# Mutating a minibinder against a Corynebacterium DUF306 domain-containing protein

The starting design is a 91-residue minibinder that takes up no dependable position on its target, a DUF306 domain-containing protein from Corynebacterium. All structures and binding outcomes here are predictions from modeled complexes, with nothing measured.

Target: MNRNDFYIGAWGSSEPHQPHLVFADAGAVSGSDGCNRLMGQWTVEDGVITFSQMASTMMYCESADTWLRGAVTAYVQGDVLHIADSEGKEIGTLPKDYTADG

Starting design: SNYLNSNGEFTPDGLWDALAEYIKTGKSIDADELYDFIKEQFKEAGVTIKMKKEKGGIAIIRLYRKKTGHLLAKLTVTDNTIIFKLFPEPN

The two are predicted to dock like this:
Amino acid sequence: MNRNDFYIGAWGSSEPHQPHLVFADAGAVSGSDGCNRLMGQWTVEDGVITFSQMASTMMYCESADTWLRGAVTAYVQGDVLHIADSEGKEIGTLPKDYTADG
Amino acid sequence: SNYLNSNGEFTPDGLWDALAEYIKTGKSIDADELYDFIKEQFKEAGVTIKMKKEKGGIAIIRLYRKKTGHLLAKLTVTDNTIIFKLFPEPN
Repeated sequence: MNRNDFYIGAWGSSEPHQPHLVFADAGAVSGSDGCNRLMGQWTVEDGVITFSQMASTMMYCESADTWLRGAVTAYVQGDVLHIADSEGKEIGTLPKDYTADG
Repeated sequence: SNYLNSNGEFTPDGLWDALAEYIKTGKSIDADELYDFIKEQFKEAGVTIKMKKEKGGIAIIRLYRKKTGHLLAKLTVTDNTIIFKLFPEPN
């Protein structure tokens, strides 16, 4: 098994206004913070995921908690993706989405 | 790759897809390179594309509908990030 295959797939919920990320081959990541579209790159070393070159749209969503936009690193424990900001503080989690395969 | 609609014209979704392709290269974001990339992808797509560099290492790339002059998109490029805003066109 390729180490990167372990992380590939969907995390969180693709339902409207829900945070989610999709990890893909070649280090691509995309998704939404519940308000704005996100895309960027991911790498992993020693079980630690690092996000880079993130782009997002800029829309206003009055009731959205857009915590995912602050993501800098992450790790997987069980079937949950734990996400941290630039200071290493955990800012949220995204459970594995087994319904988004394809 | 086809970032244009069936009439060969610019669309906001096409811009998002082109940016996704640019990011897939894995290179650090550079405003001049991004500007050249966008110009190449949309060079015959009915838009005028301009870049202005601002204080603080910020670059602003604007796309306008050539026939009407309407602002369609604004990209703010800073320190390897891209934030973009889309403007609805009048029907």

Each design is made from, and compared with, the best design so far. Residues belong to the binder unless I label them as the target's.

## G26N+I82K

G26 lies in a loop and I82 in strand 4, with no contacts I can assign. Here's my read on G26N+I82K: probably no real difference in predicted affinity. Adding polar side chains leaves the placement unresolved.

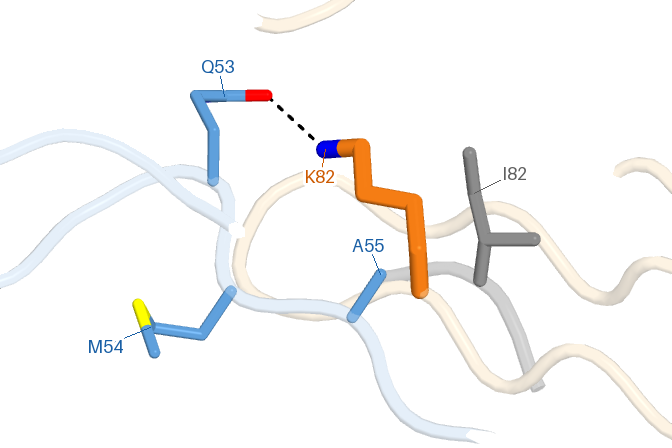
I82K near target Q53, M54 and A55, with the old side chain gray, the new one orange and target residues blue. Here and below, any dashes link polar atoms that lie close in one sampled model; a bond that most other predictions lack is treated as absent in the text.

## I23T+K85V

I23 is in helix 1 and K85 in strand 4, their partners unknown. In the event of I23T+K85V, predicted affinity will probably decrease. The helix loses hydrophobic bulk and the strand loses a charge, and either could be responsible.

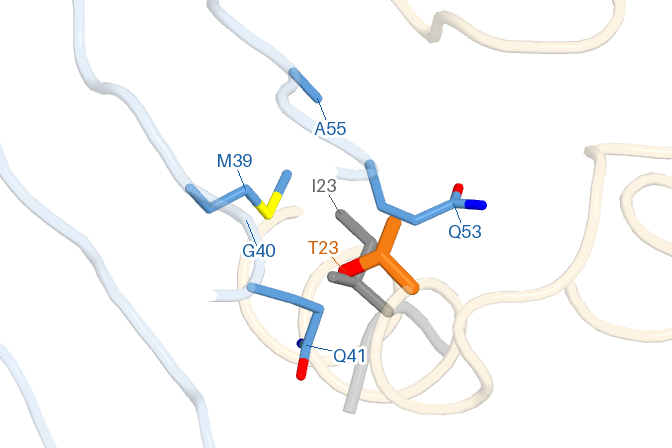
I23T beside target M39, G40, Q41 and Q53.

## I82V+I83N

These neighboring isoleucines sit in strand 4. If I82V+I83N is made, the binder is expected to bind about equally well. Shortening one and making the other polar yields no interpretable interface.

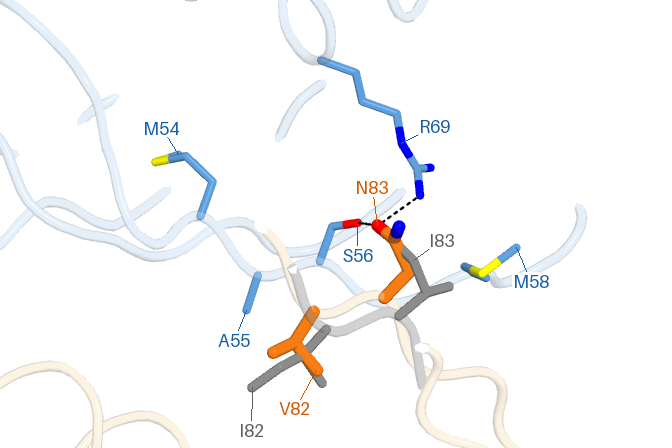
I82V+I83N with target M54, A55, S56 and M58.

## W16Y+K85L

W16 is a large aromatic in helix 1, mutated here with the strand 4 lysine. Once W16Y+K85L is introduced, the design becomes a weaker binder in the prediction. It still has no reliable placement to explain why.

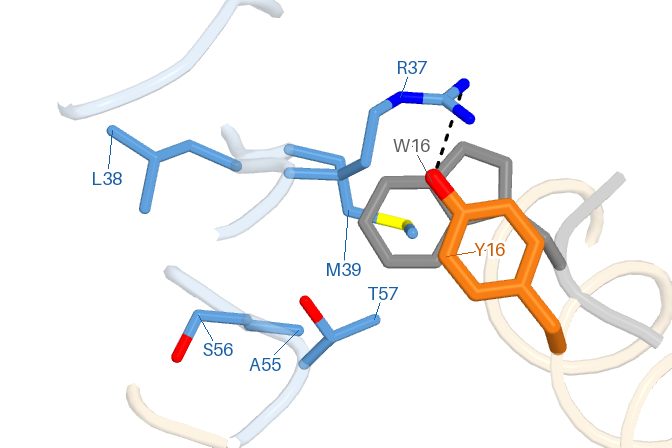
W16Y near target R37, L38, M39 and T57.

## W16F+R65K

The same tryptophan changes alongside R65 in strand 2. My read on W16F+R65K: probably a loss in predicted affinity. R65K keeps its charge, so I suspect the smaller ring, though I have no contacts to check.

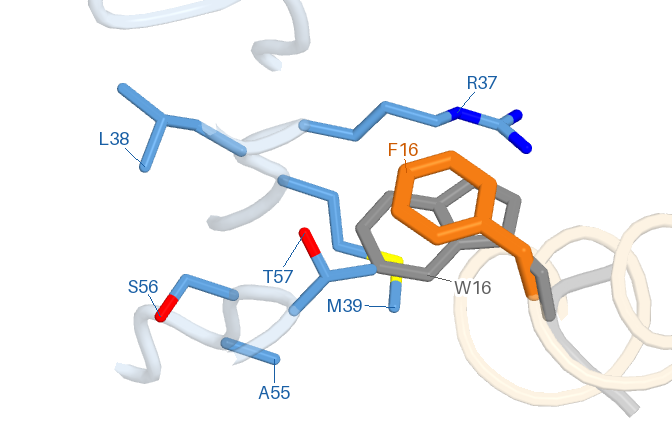
W16F near target R37, L38, M39 and T57.

## I82K+I83W

The strand 4 isoleucines give way to a charge and a bulky ring. With I82K+I83W, computed affinity will probably stay put. The binder remains unplaced, so this says little about what a formed interface tolerates.

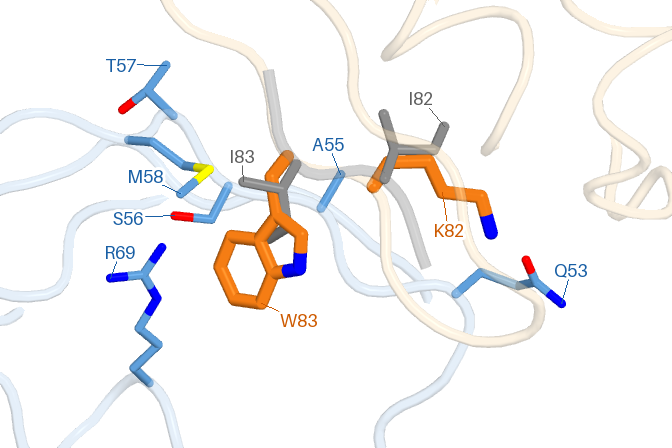
I82K+I83W with target A55, S56, T57 and M58.

## W16L+G26Q

These mutations replace the helix 1 tryptophan and the loop glycine. If W16L+G26Q is made, the binder is predicted to bind worse, and its position stays uncertain. Tyrosine, phenylalanine and leucine at 16 all accompany losses, suggesting that the broad indole matters, although none is tested alone.

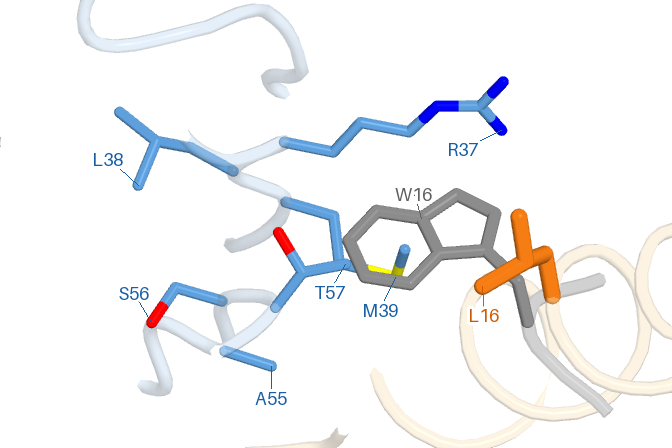
W16L near target R37, L38, M39 and T57.

## G26Q+N80D

G26 and N80 are both loop residues without assignable partners. Once G26Q+N80D is introduced, the design becomes a tighter binder in the model, and the best design so far.

A defined interface appears, with strand 4 pairing along a target strand and helix 1 covering target M39. The Q26 backbone hydrogen-bonds to target Q53. D80 rests against that glutamine, bonds to its backbone, and pairs main chain to main chain with target M54. Either mutation may help seat the loops, and both carry forward.

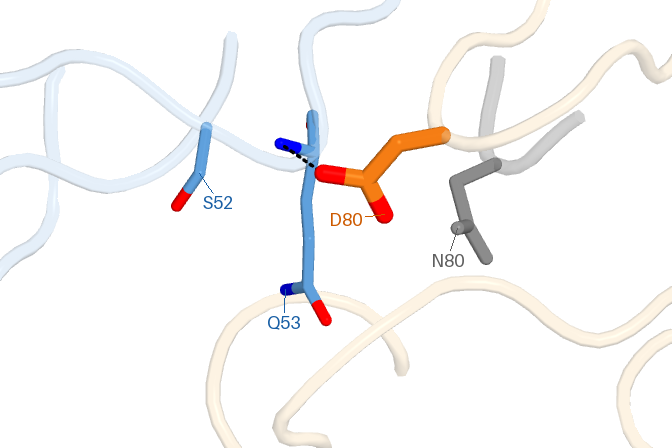
N80D beside target S52 and Q53.

## K27Y+F84N

Loop residue K27 grazes target Q53. F84, in strand 4, lies against target T57 and pairs with the backbone of target S56 and M58. Here's my read on K27Y+F84N: probably a large loss in predicted affinity. The defined placement disappears. Asparagine is a poor strand former and may undermine the pairing, though Y27 could contribute.

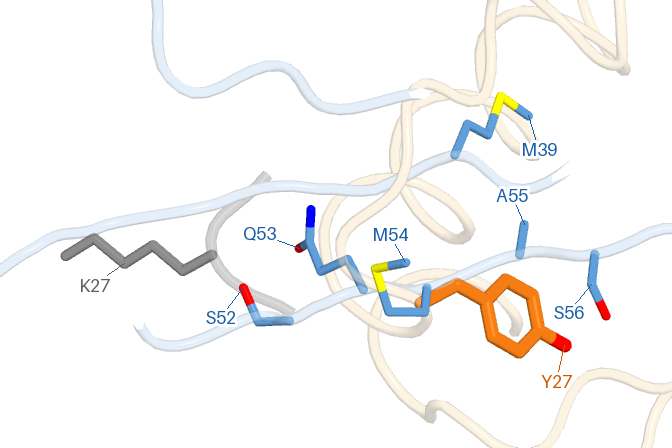
K27Y laid onto the earlier design's pose, near target S52, Q53 and M54.

## A20E+I23L

In helix 1, A20 and I23 both contact target M39, and I23 also reaches target G40, Q41 and Q53. In the event of A20E+I23L, predicted affinity will probably fall sharply. The binder no longer docks convincingly. A carboxylate likely suits the greasy methionine poorly, and leucine's different branching may also spoil the fit.

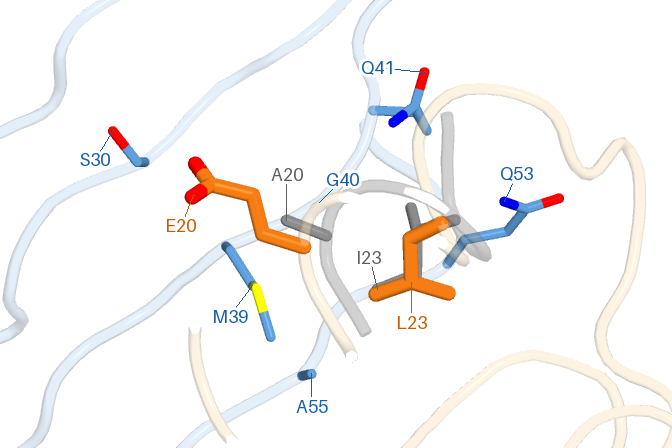
A20E+I23L with target M39, G40, Q41 and Q53.

## Q26S+L86F

Q26 bonds to target Q53 through its backbone, while L86 in strand 4 has no consistent target partner. If Q26S+L86F is made, the binder is predicted to bind far better, making this the best design so far.

S26 keeps the bond, and F86 also lacks a stable target contact. W16 gains packing against target A55, while the S28 backbone loses its bond to target Q53. These shifts don't explain so large a gain.

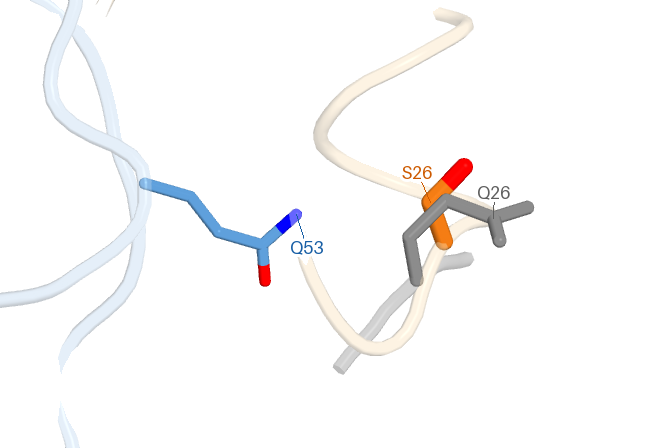
Q26S beside target Q53.

## L19V+F84I

L19 in helix 1 only brushes target M39, and F84 leans on target T57 from the paired strand. Once L19V+F84I is introduced, the modeled binder becomes tighter, and this is now the best design so far.

V19 settles against target M39. I84 keeps the backbone pairing, and F86 takes over the contact with target T57. W16 leaves target A55, and the S26 bond and D80 packing to target Q53 go. Closer helix packing or isoleucine's preference for strands may outweigh those losses.

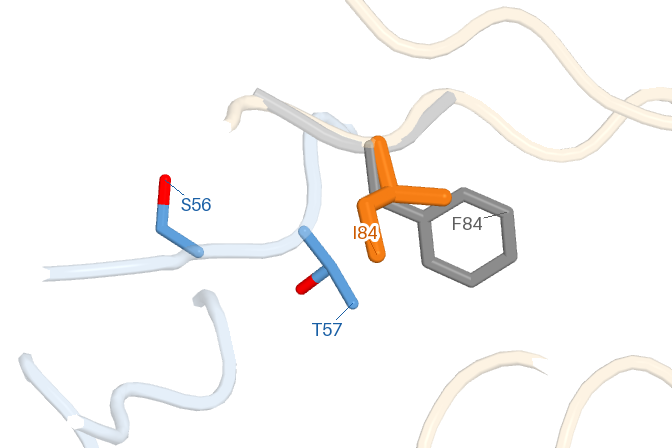
F84I beside target S56 and T57.

## K27Q+D80K

K27 skims target Q53, while D80 hydrogen-bonds with the backbone of target Q53 and M54. My read on K27Q+D80K: probably no real difference in predicted affinity, so neither is kept. Q27 stays marginal, K80 loses the bonds, and S26 regains its bond to target Q53. The D80 bonds seem dispensable here, or are compensated.

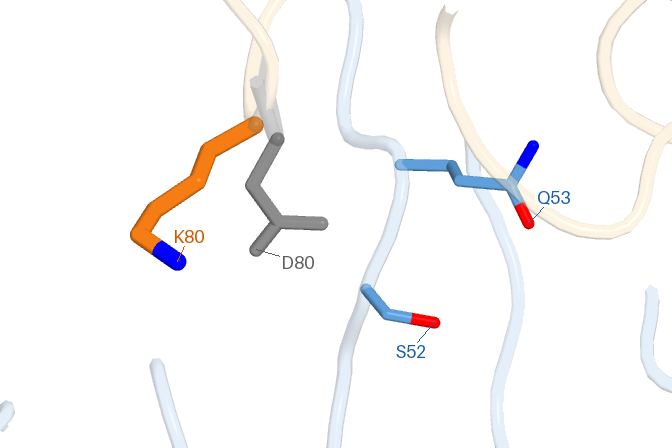
D80K beside target S52 and Q53.

## I29Y+K85D

Loop residue I29 rests on target Q53, and K85 on target M58. With I29Y+K85D, computed affinity will probably decrease steeply. Both contacts survive, and Y29 bonds to the backbone of target Q53 as the D80 side chain lets go. That hardly explains the drop, but aspartate's poor strand propensity or the charge reversal might.

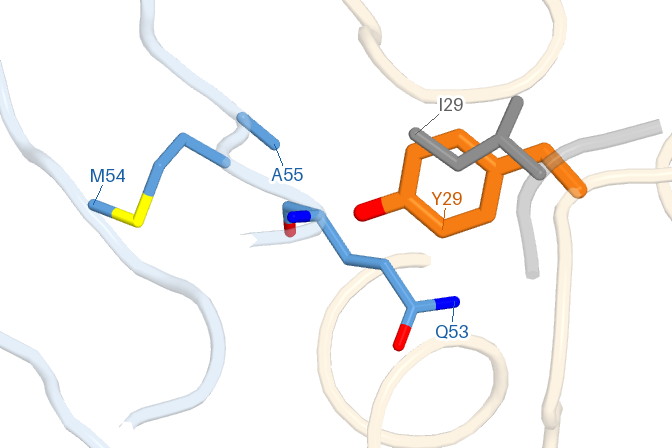
I29Y near target Q53, M54 and A55.

## I23H+I84G

I23 covers target M39, G40 and Q41, and I84 pairs with target S56 and M58. If I23H+I84G is made, the binder is expected to bind far worse. No clear binding position remains. Both halves of the interface plausibly suffer, with a polar ring in the helix contact and a flexible glycine in the strand.

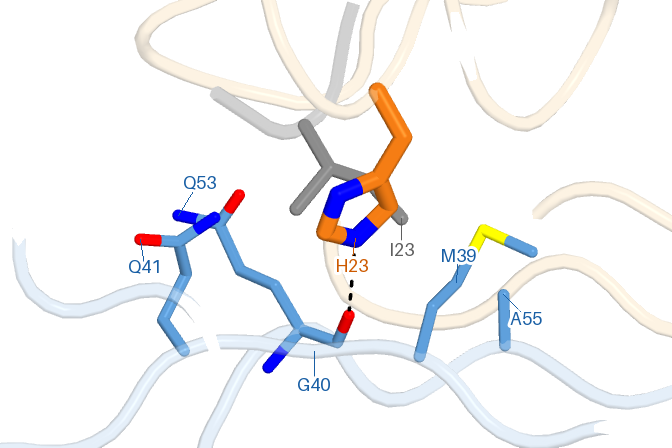
I23H beside target M39, G40 and Q41.

## I82L+K85L

I82 sits against target A55 and pairs with target M54 and S56, while K85 lies on target M58. Once I82L+K85L is introduced, the predicted binding becomes weaker. The leucines preserve those contacts, but D80 loses its backbone bond with target M54, perhaps through a shift in the strand. Every design replacing K85 fares worse, which points to the lysine without isolating it.

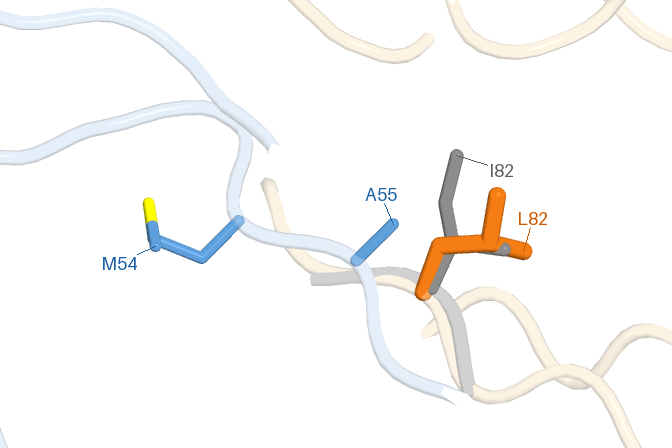
I82L beside target M54 and A55.

## I23V+K24E

I23 spans target M39 through Q41, and its helix neighbor K24 just reaches target Q41. Here's my read on I23V+K24E: probably a large loss in predicted affinity. V23 packs against target G40 alone, though its backbone bonds to target Q41 and Q53. E24 remains peripheral. Valine seems too short to cover the methionine, but the charge reversal could also hurt.

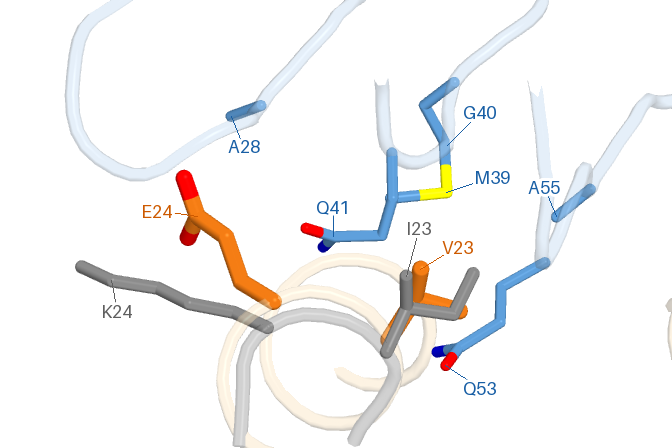
I23V+K24E with target M39, G40, Q41 and Q53.

## I23V+D80Y

The same isoleucine changes with D80, which bonds to target Q53 and M54. In the event of I23V+D80Y, modeled affinity will probably drop a long way. V23 again loses target M39, and Y80 makes only glancing contact. Since K80 sheds the same bonds without a clear penalty, I suspect the valine, though tyrosine's bulk may add to it.

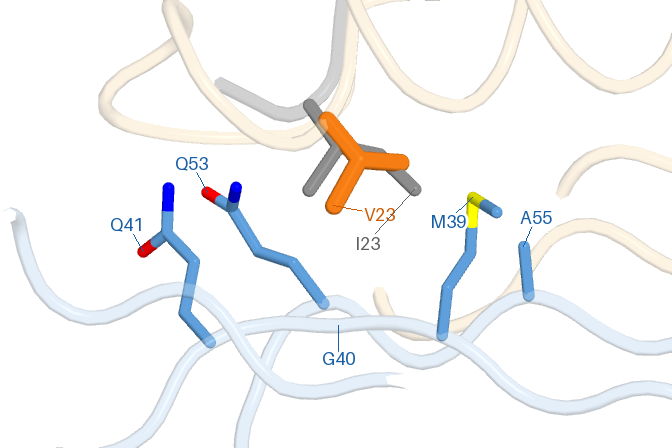
I23V beside target M39, G40, Q41 and Q53.

## V19Y+I84Y

V19 contacts target M39, and I84 contributes backbone pairing. If V19Y+I84Y is made, the binder is predicted to bind worse. Y19 adds contact with target A55 and a bond to the backbone of target Q53, and Y84 reaches target A55 and T57. However, D80 loses its hydrogen bonds. The rings may crowd the interface despite touching more of it.

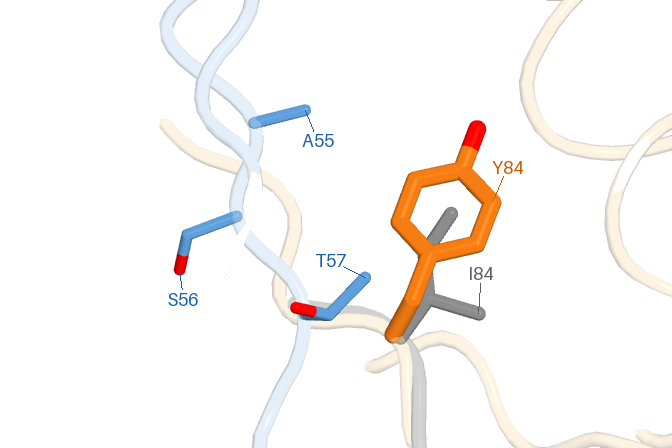
I84Y near target A55, S56 and T57.

## The overall best design and what the target wants

The best design is L19V+G26S+N80D+F84I+L86F, which has a well-defined modeled interface and is predicted to bind far better than the start.

Final sequence: SNYLNSNGEFTPDGLWDAVAEYIKTSKSIDADELYDFIKEQFKEAGVTIKMKKEKGGIAIIRLYRKKTGHLLAKLTVTDDTIIIKFFPEPN

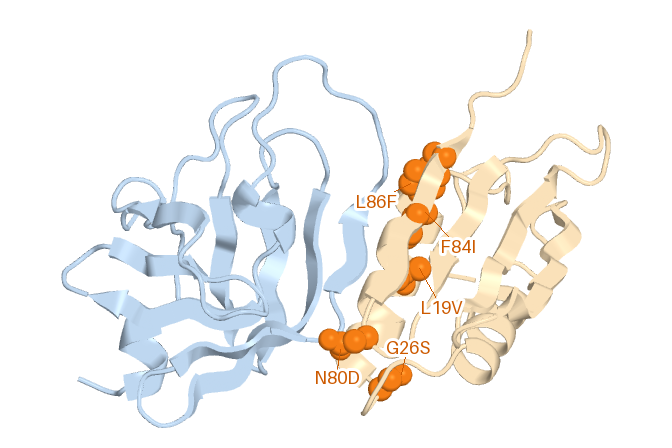
The final complex, with the target pale blue, the binder pale orange and side chains that differ from the start as orange spheres.

The predictions favor a strand that pairs with the backbone of target M54, S56 and M58. Strand-forming hydrophobic residues suit it, with I82 over target A55, I83 against target M58, I84 holding the pairing and F86 on target T57. Lysine is favored at 85, also beside target M58. In the loops, I29 and D80 meet target Q53, though aspartate does not appear essential.

They also favor a helix presenting nonpolar side chains to target M39: tryptophan at 16, compact valine and alanine at 19 and 20, and isoleucine at 23. W16 also spreads over target R37, L38, S56 and T57, and D13 forms a salt bridge with target R37.

The predictions argue against shrinking W16, replacing I23 or K85, charging position 20, putting glycine or asparagine at 84, or placing tyrosines at both 19 and 84. Because the mutations come in pairs, each single-position preference remains an inference.